Target sequence: MLITFHSKATAEVLMRTSDAAPLLQLIGKLDSDHIPEQGVFTPEQLPAAIAALEAAIARQSAPADDEDHPDKEPVHPVDREVSLQQRAYPLLDMMRQSLAARASLTWSVSRGW

Starting minibinder sequence (68 residues): SERLNEDEKEFVRDLIRVFRRYLRRPRGMVYFMLKGRPHPFRSDDPREFRRAVRRRIRYLRRLLRENQ

The predicted pose of the binder on its target:
Amino acid sequence: MLITFHSKATAEVLMRTSDAAPLLQLIGKLDSDHIPEQGVFTPEQLPAAIAALEAAIARQSAPADDEDHPDKEPVHPVDREVSLQQRAYPLLDMMRQSLAARASLTWSVSRGW
Amino acid sequence: SERLNEDEKEFVRDLIRVFRRYLRRPRGMVYFMLKGRPHPFRSDDPREFRRAVRRRIRYLRRLLRENQ
Repeated sequence: MLITFHSKATAEVLMRTSDAAPLLQLIGKLDSDHIPEQGVFTPEQLPAAIAALEAAIARQSAPADDEDHPDKEPVHPVDREVSLQQRAYPLLDMMRQSLAARASLTWSVSRGW
Repeated sequence: SERLNEDEKEFVRDLIRVFRRYLRRPRGMVYFMLKGRPHPFRSDDPREFRRAVRRRIRYLRRLLRENQ
């Protein structure tokens, strides 16, 4: 299933519900892996949501995982786990822009209506 | 070539449907997530945006063909 995040402050973010559920759980919007068909972050809720994602990213990055591969060479193990920072970035960026604009951030779940 | 499971194939089909709607109503920027990776594209010009969307649709269709 596809989830669409919308805010008047930004472009839309499209992801699988299975990719979105862990992010929404970290933020405290979900108690399970089921995403309601619609939802909202009001501008008043966005600071806490941003802080929750930032804290979760910081916990994952707490070990010193410096890479000695600068982005100059494309050395990629395609089977490596994508970091939480990479998975969260589009939603986190959207939240930051929505907060700055005092805009709500909403989502809807669809099957490609 | 990327390997897709059945859930990812369904998502890619849904993305194509959404992107076809964007050809009628362009957006400024779109992120989509595949294999946990973001795939952004942005344009302030509706014609450039539609070209980028058409390129994404061709890519997603090729990806489905390679995973039949």

The target was a phage protein from Betaproteobacteria, possibly a single domain of it. The site centered on a target strand carrying Glu12, Val13, Leu14, Met15 and Arg16, with Leu2, the helix residue Pro90 and the C-terminal tail nearby. The starting binder paired its first strand with this strand through the backbones of Tyr31 and Met33, and laid its first helix across target Leu2, Leu14 and Arg16. All structures and binding effects described here, however plausible, were computed rather than measured. Each mutant was compared with the baseline, meaning the best design up to that point.

## Mutant 1: Y31F/M33P

Y31F/M33P had essentially no effect on predicted binding to the target. Binder Tyr31 and Met33 had made backbone hydrogen bonds with target Glu12 and Leu14. Afterwards, Phe31 only rested against Leu14, and Pro33, which has no amide hydrogen to donate, made no lasting contact. The binder shifted, losing the salt bridge from its Asp7 to target Arg16 while reaching target Ser110 and Trp113. These new contacts may have offset the losses. Neither mutation was kept.

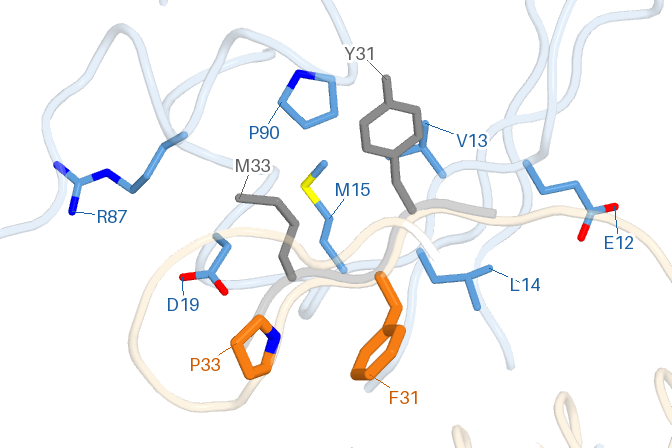
Y31F/M33P, with old side chains in gray, new ones in orange, and target residues including Glu12, Leu14 and Pro90 in blue. In every panel, a dashed line is a polar contact in that particular model; some don't hold up in repeat predictions, and the text doesn't count them.

## Mutant 2: F11Y

Once F11Y was in the sequence, predicted affinity was higher. On the binder's first helix, Phe11 had packed against target Leu2, Met15 and Arg16. Tyrosine preserved that packing and added a hydrogen bond to the backbone of target Leu14. Its hydroxyl probably supplied a polar anchor for an already well-seated ring. Although binder Tyr31 lost touch with target Tyr89, this mutant became the baseline.

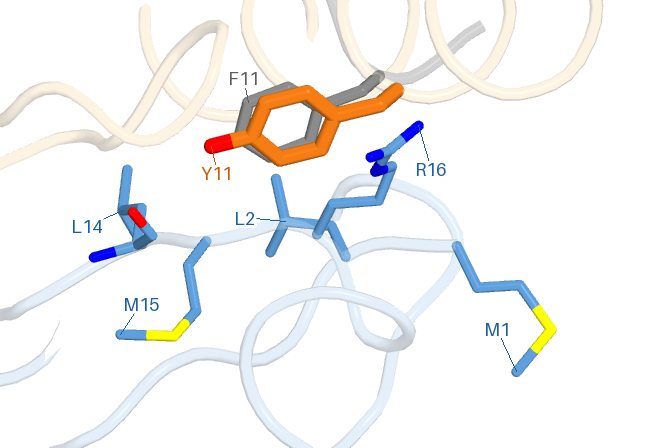
F11Y beside target Leu2, Leu14, Met15 and Arg16.

## Mutant 3: D7P/R21L

The D7P/R21L mutant looked like a step backward in the predictions. Binder Asp7 had formed a salt bridge with target Arg16, which Pro7 only grazed. Binder Arg21 had lain against target Trp113 and hydrogen-bonded to its backbone, whereas Leu21 found no stable partner. Either loss could have outweighed a new backbone hydrogen bond between binder Met29 and target Glu12. The baseline was retained.

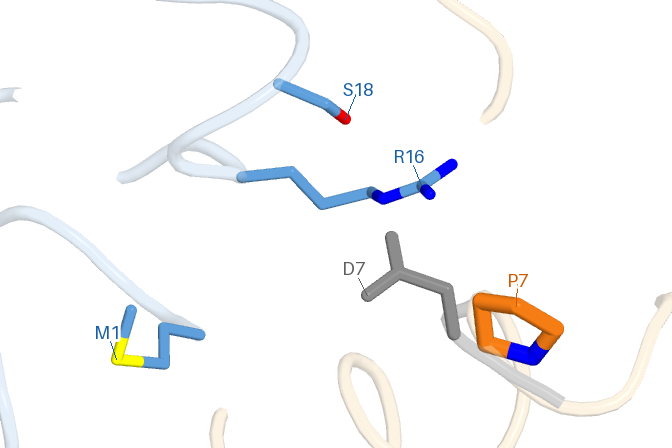
D7P near target Met1, Arg16 and Ser18.

## Mutant 4: Y11Q

Placed in the baseline, Y11Q appeared strongly unfavorable to predicted binding and was discarded. The binder could no longer be positioned reliably, so no new contacts could be assigned. Glutamine can form hydrogen bonds but lacks the broad ring that had covered target Leu2, Met15 and Arg16, suggesting that polarity alone was insufficient here.

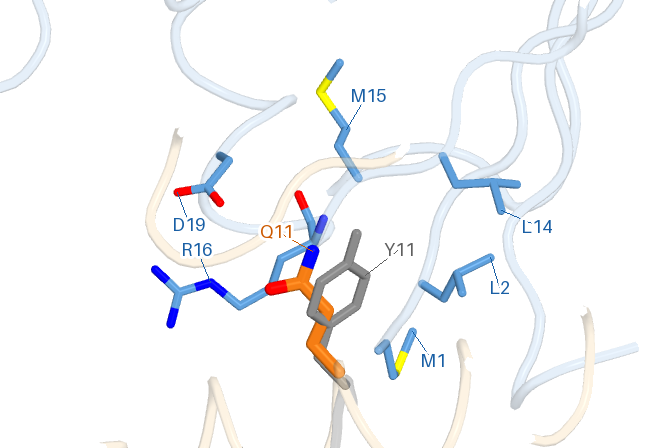
Y11Q laid onto the earlier design's pose, with target Leu2, Leu14, Met15 and Arg16.

## Mutant 5: F19Y

The computed effect of F19Y on binding was highly unfavorable, and the mutation was dropped. Binder residue 19, on the first helix, packed against target Leu14 both before and after, so the contacts did not explain the result. One possibility was that the added hydroxyl entered nonpolar surroundings without a hydrogen-bond partner.

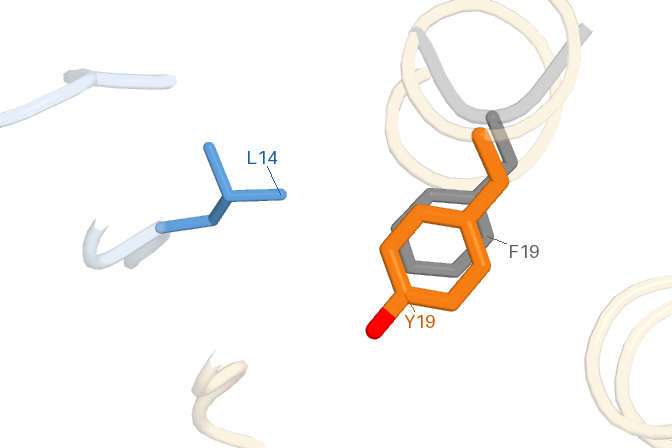
F19Y next to target Leu14.

## Mutant 6: Y11F/D14E

With Y11F/D14E in place, expected affinity was lower. Binder Phe11 kept the ring contacts but gave up the hydrogen bond to target Leu14. One helical turn away, binder Asp14 had touched target Leu2 and Arg111; the longer Glu14 touched Met1 and Leu2 and hydrogen-bonded to the Leu2 backbone. The decline was consistent with undoing F11Y, although the share due to D14E was unknown. The baseline stood.

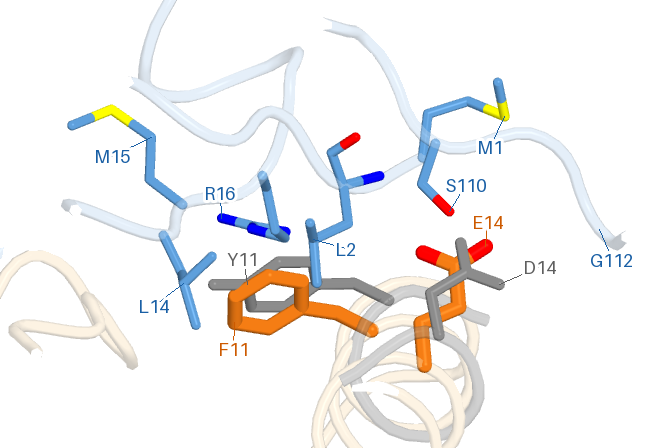
Y11F/D14E among target Met1, Leu2, Leu14, Met15 and Arg16.

## Mutant 7: E8R/F32M

The E8R/F32M mutant was a predicted setback and was not adopted. On the binder helix, Glu8 had formed a salt bridge with target Arg16, and Arg8 instead brought a second positive charge close to it. On the binder strand, Phe32 had packed against target Leu14, which the flexible Met32 scarcely reached. Repulsion, looser packing or both may have been responsible.

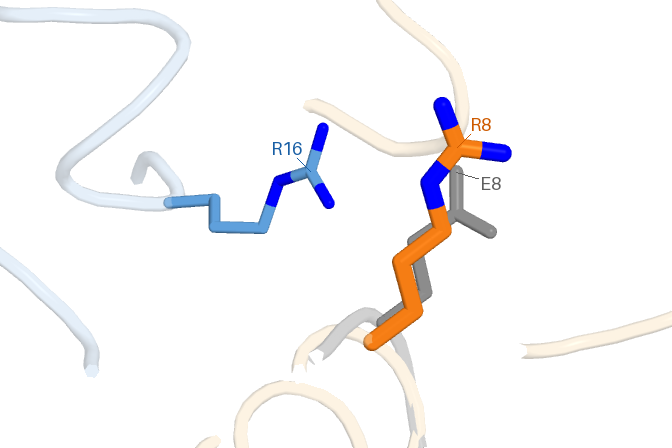
E8R beside target Arg16.

## Mutant 8: R27F

Introducing R27F seemed very damaging to modelled binding. Arg27, in the loop between the binder's first helix and strand, had formed a salt bridge with target Glu12, and the mutant gave no dependable binding geometry. An uncompensated loss of positive charge near Glu12, or a poor fit of the aromatic ring in this loop, could have accounted for this. Arg27 stayed in the baseline.

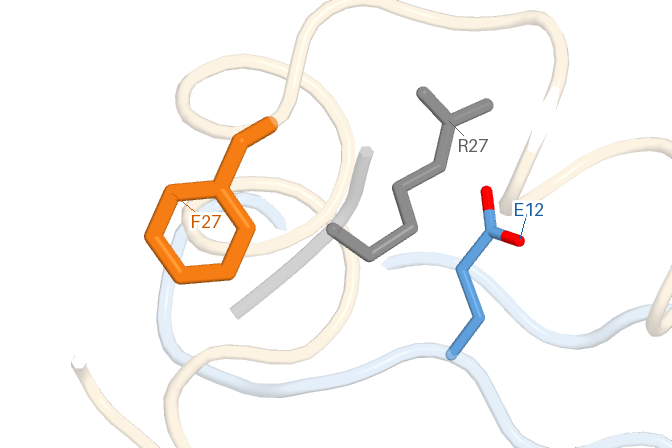
R27F superimposed on the earlier design's pose, with target Glu12.

## Mutant 9: Y22H/R27Y

Against this target, Y22H/R27Y was predicted to be strongly unfavorable. The pair replaced both binder side chains that had engaged target Glu12, Tyr22 through a hydrogen bond and Arg27 through a salt bridge. The mutant's placement was too uncertain to interpret. A shorter histidine and an uncharged tyrosine may have left the carboxylate poorly paired, and neither was carried forward.

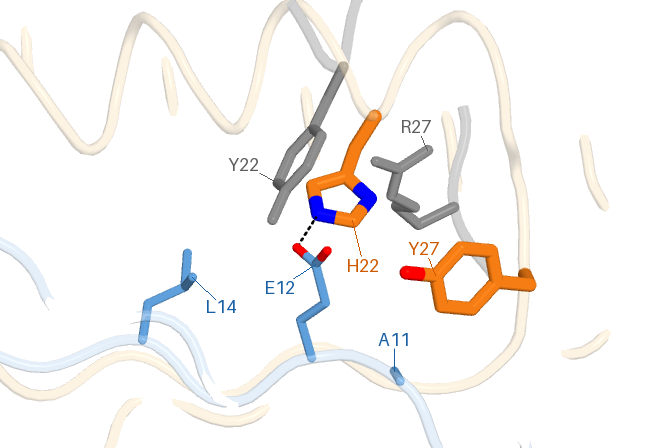
Y22H/R27Y with target Ala11, Glu12 and Leu14.

## Mutant 10: E8D/R21A

Once E8D/R21A was introduced, computed affinity fell. Binder Asp8 preserved the salt bridge with target Arg16, but Ala21 lost the arginine's packing and hydrogen bond with target Trp113. A new contact between binder Glu10 and target Met1 apparently did not compensate. As with D7P/R21L, removing Arg21 was a plausible cause, though it was not tested alone. The baseline was unchanged.

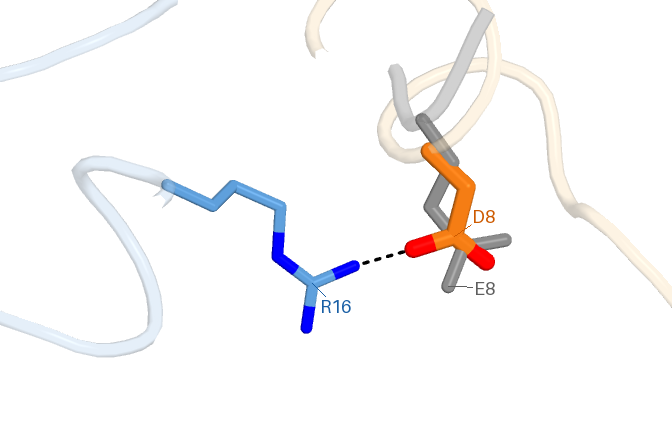
E8D beside target Arg16.

## Mutant 11: R27G/M29R

The R27G/M29R mutant looked like an improvement in the predictions. Binder Gly27 gave up the salt bridge with target Glu12, but binder Arg25 took it over. On the binder strand, Met29 had touched only target Ala11. Arg29 packed against Thr10 and Ala11, hydrogen-bonded to the Thr10 backbone, and paired its own backbone with that of Glu12.

Some packing against target Leu14, Arg87 and Pro90 was lost elsewhere. Glycine may have let the loop rearrange while Arg29 extended the grip along the target, but their contributions could not be separated. Both entered the baseline.

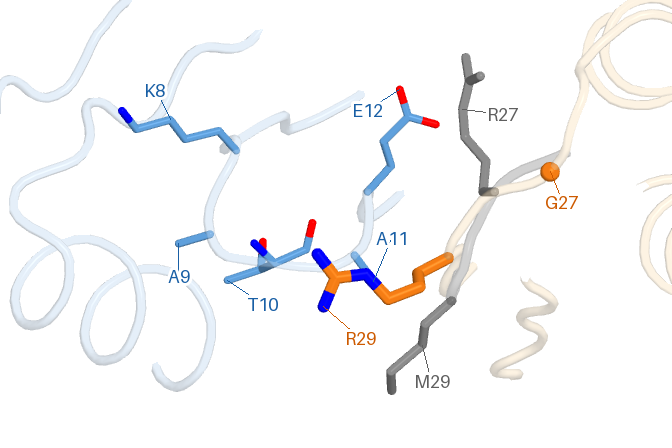
R27G/M29R alongside the target segment from Lys8 to Glu12.

## Mutant 12: Y31I

In the new baseline, Y31I appeared strongly favorable to predicted binding. Binder Ile31 retained the backbone hydrogen bonds with target Glu12 and Leu14 and the contact with Val13, and added packing against Ala11. Elsewhere, binder Arg17 settled against target Trp113. Beta-branched residues favor strand conformations, and the compact isoleucine probably also fitted the Ala11 and Val13 surface better than a long aromatic side chain. The mutation was carried forward.

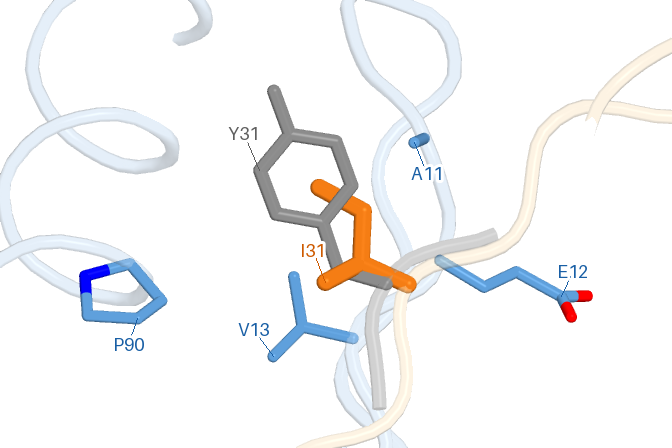
Y31I with target Ala11, Glu12, Val13 and Pro90.

## Mutant 13: E2L

E2L had no appreciable effect on computed binding and was not kept. The position lay in the binder's N-terminal loop, where neither glutamate nor leucine made persistent contact with the target. This probably explained why exchanging a charge for a hydrophobic group mattered so little.

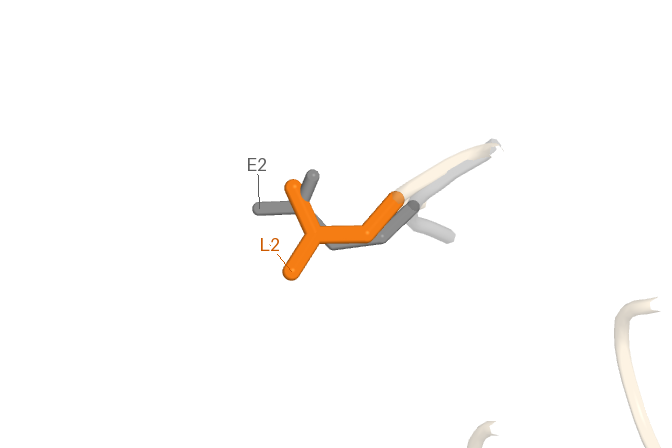
E2L, with no target residue close enough to be drawn.

## Mutant 14: Y11F/I31F

With Y11F/I31F in the sequence, predicted affinity was much lower. Binder Phe11 again lacked the hydrogen bond to target Leu14. Binder Phe31 maintained the strand pairing and the contact with target Val13, but exchanged Ala11 for Pro90. Other binder residues gained packing against target Leu14 and Arg16 while losing contacts with Met1 and Trp113. Given the earlier single mutants, both the missing hydroxyl and the restored ring at position 31 probably contributed. The pair was rejected.

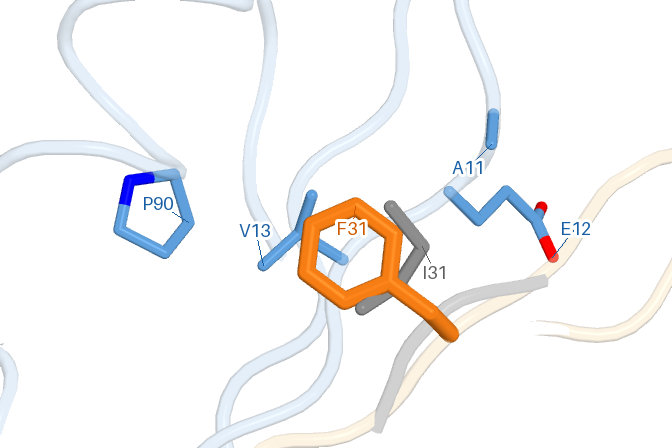
I31F near target Ala11, Glu12, Val13 and Pro90.

## Mutant 15: V30Y

As modelled, the V30Y mutant was a step backward and was set aside. Binder Val30 had only brushed target Ala11, Glu12 and Leu14, and Tyr30 brushed just the first two. Binder Arg17 also parted from target Trp113. These small changes offered little explanation, although valine may have supported the binder strand better.

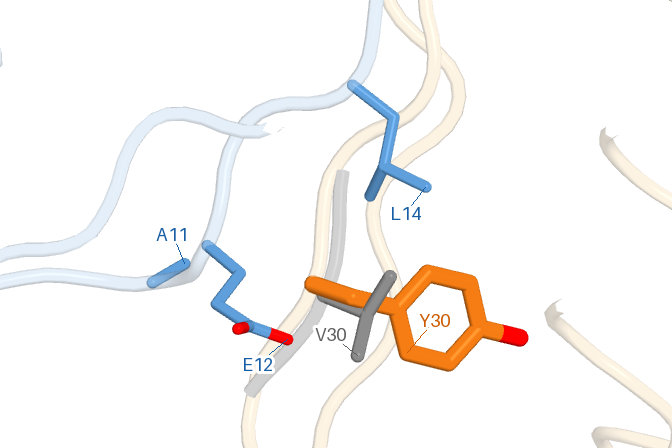
V30Y near target Ala11, Glu12 and Leu14.

## Mutant 16: E10W

Added to the baseline, E10W seemed inconsequential for predicted binding. Glu10, on the binder helix, had made only glancing contact with target Met1. Tryptophan found no stable hold, and the contact between binder Arg17 and target Trp113 disappeared without evident cost. A large hydrophobic group at this edge apparently offered nothing, and Glu10 was retained.

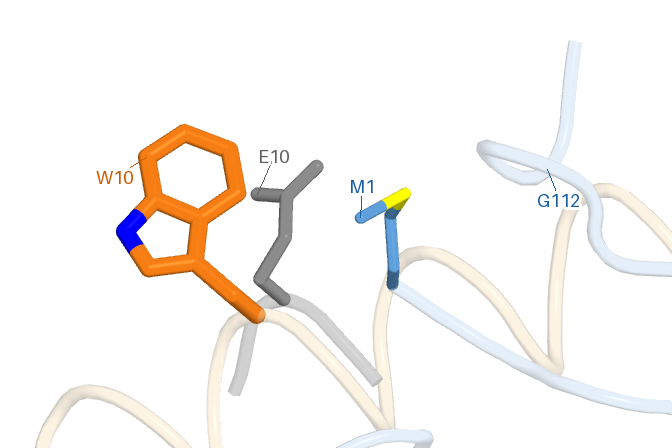
E10W with target Met1 and Gly112.

## Mutant 17: R29Y/I31Y

The predicted effect of R29Y/I31Y on binding was strongly unfavorable. Binder Tyr29 kept its contacts with target Ala11 and Glu12 but lost both packing and hydrogen bonding to Thr10. Binder Tyr31 kept the isoleucine's contacts and also reached target Pro90, while binder Val18 gained contact with target Leu14. Despite these additions, reversing Y31I was a likely cause, possibly compounded by the loss at Thr10. Neither mutation was adopted.

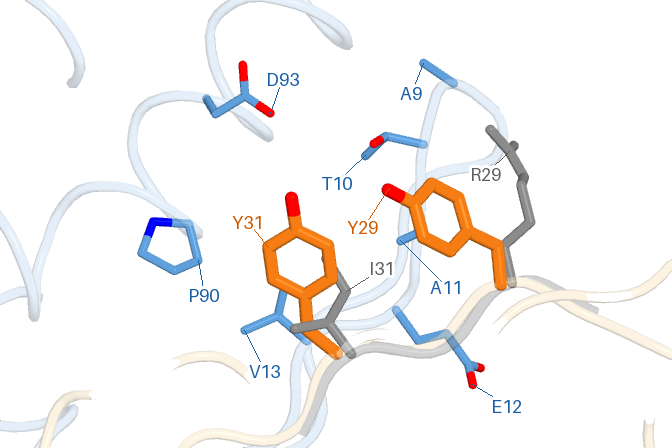
R29Y/I31Y with target Thr10, Ala11, Glu12, Val13 and Pro90.

## Final design and target preferences

The best design was mutant 12, which carried F11Y/R27G/M29R/Y31I. It was predicted to bind far better than the starting design, and its interface was modelled with confidence.

Final sequence: SERLNEDEKEYVRDLIRVFRRYLRRPGGRVIFMLKGRPHPFRSDDPREFRRAVRRRIRYLRRLLRENQ

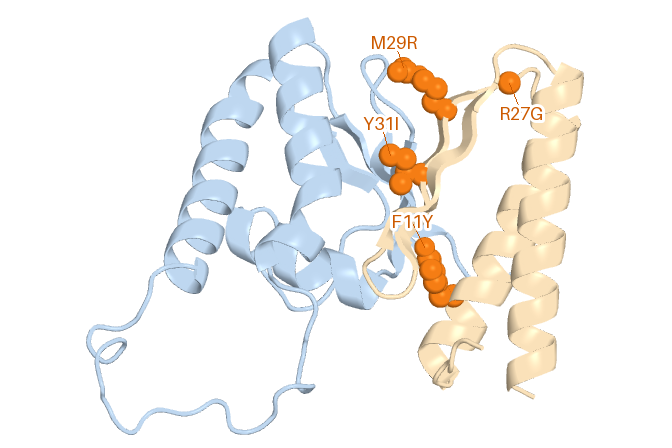
The final complex, with the target in pale blue, the binder in pale orange, and side chains that differ from the start as orange spheres.

The predictions favored a binder strand whose residues 29, 31 and 33 paired with the backbone of target Glu12 and Leu14. Position 31 did best with a compact, branched isoleucine against target Ala11 and Val13. Arginine at 29, introduced together with glycine at 27, reached target Thr10, while Met33 covered target Met15 and Pro90.

On the binder helix, position 11 favored tyrosine, which combined aromatic packing with a hydrogen bond to the target backbone. Binder Asp14, Leu15 and Val18 packed around target Leu2, and binder Arg17 lay against the target's tail. Complementary polar groups completed the interface, with binder Asp7 facing target Arg16 and Ser18, and binder Tyr22 and Arg25 facing target Glu12.

Single mutants argued against glutamine at binder position 11, phenylalanine at 27, and tyrosine at 19, 30 or 31. Double mutants suggested, less directly, avoiding positive charge beside target Arg16 and leaving binder Asp7 and Arg21 in place. Overall, the predictions favored well-fitted side chains and partnered charges over added aromatic bulk.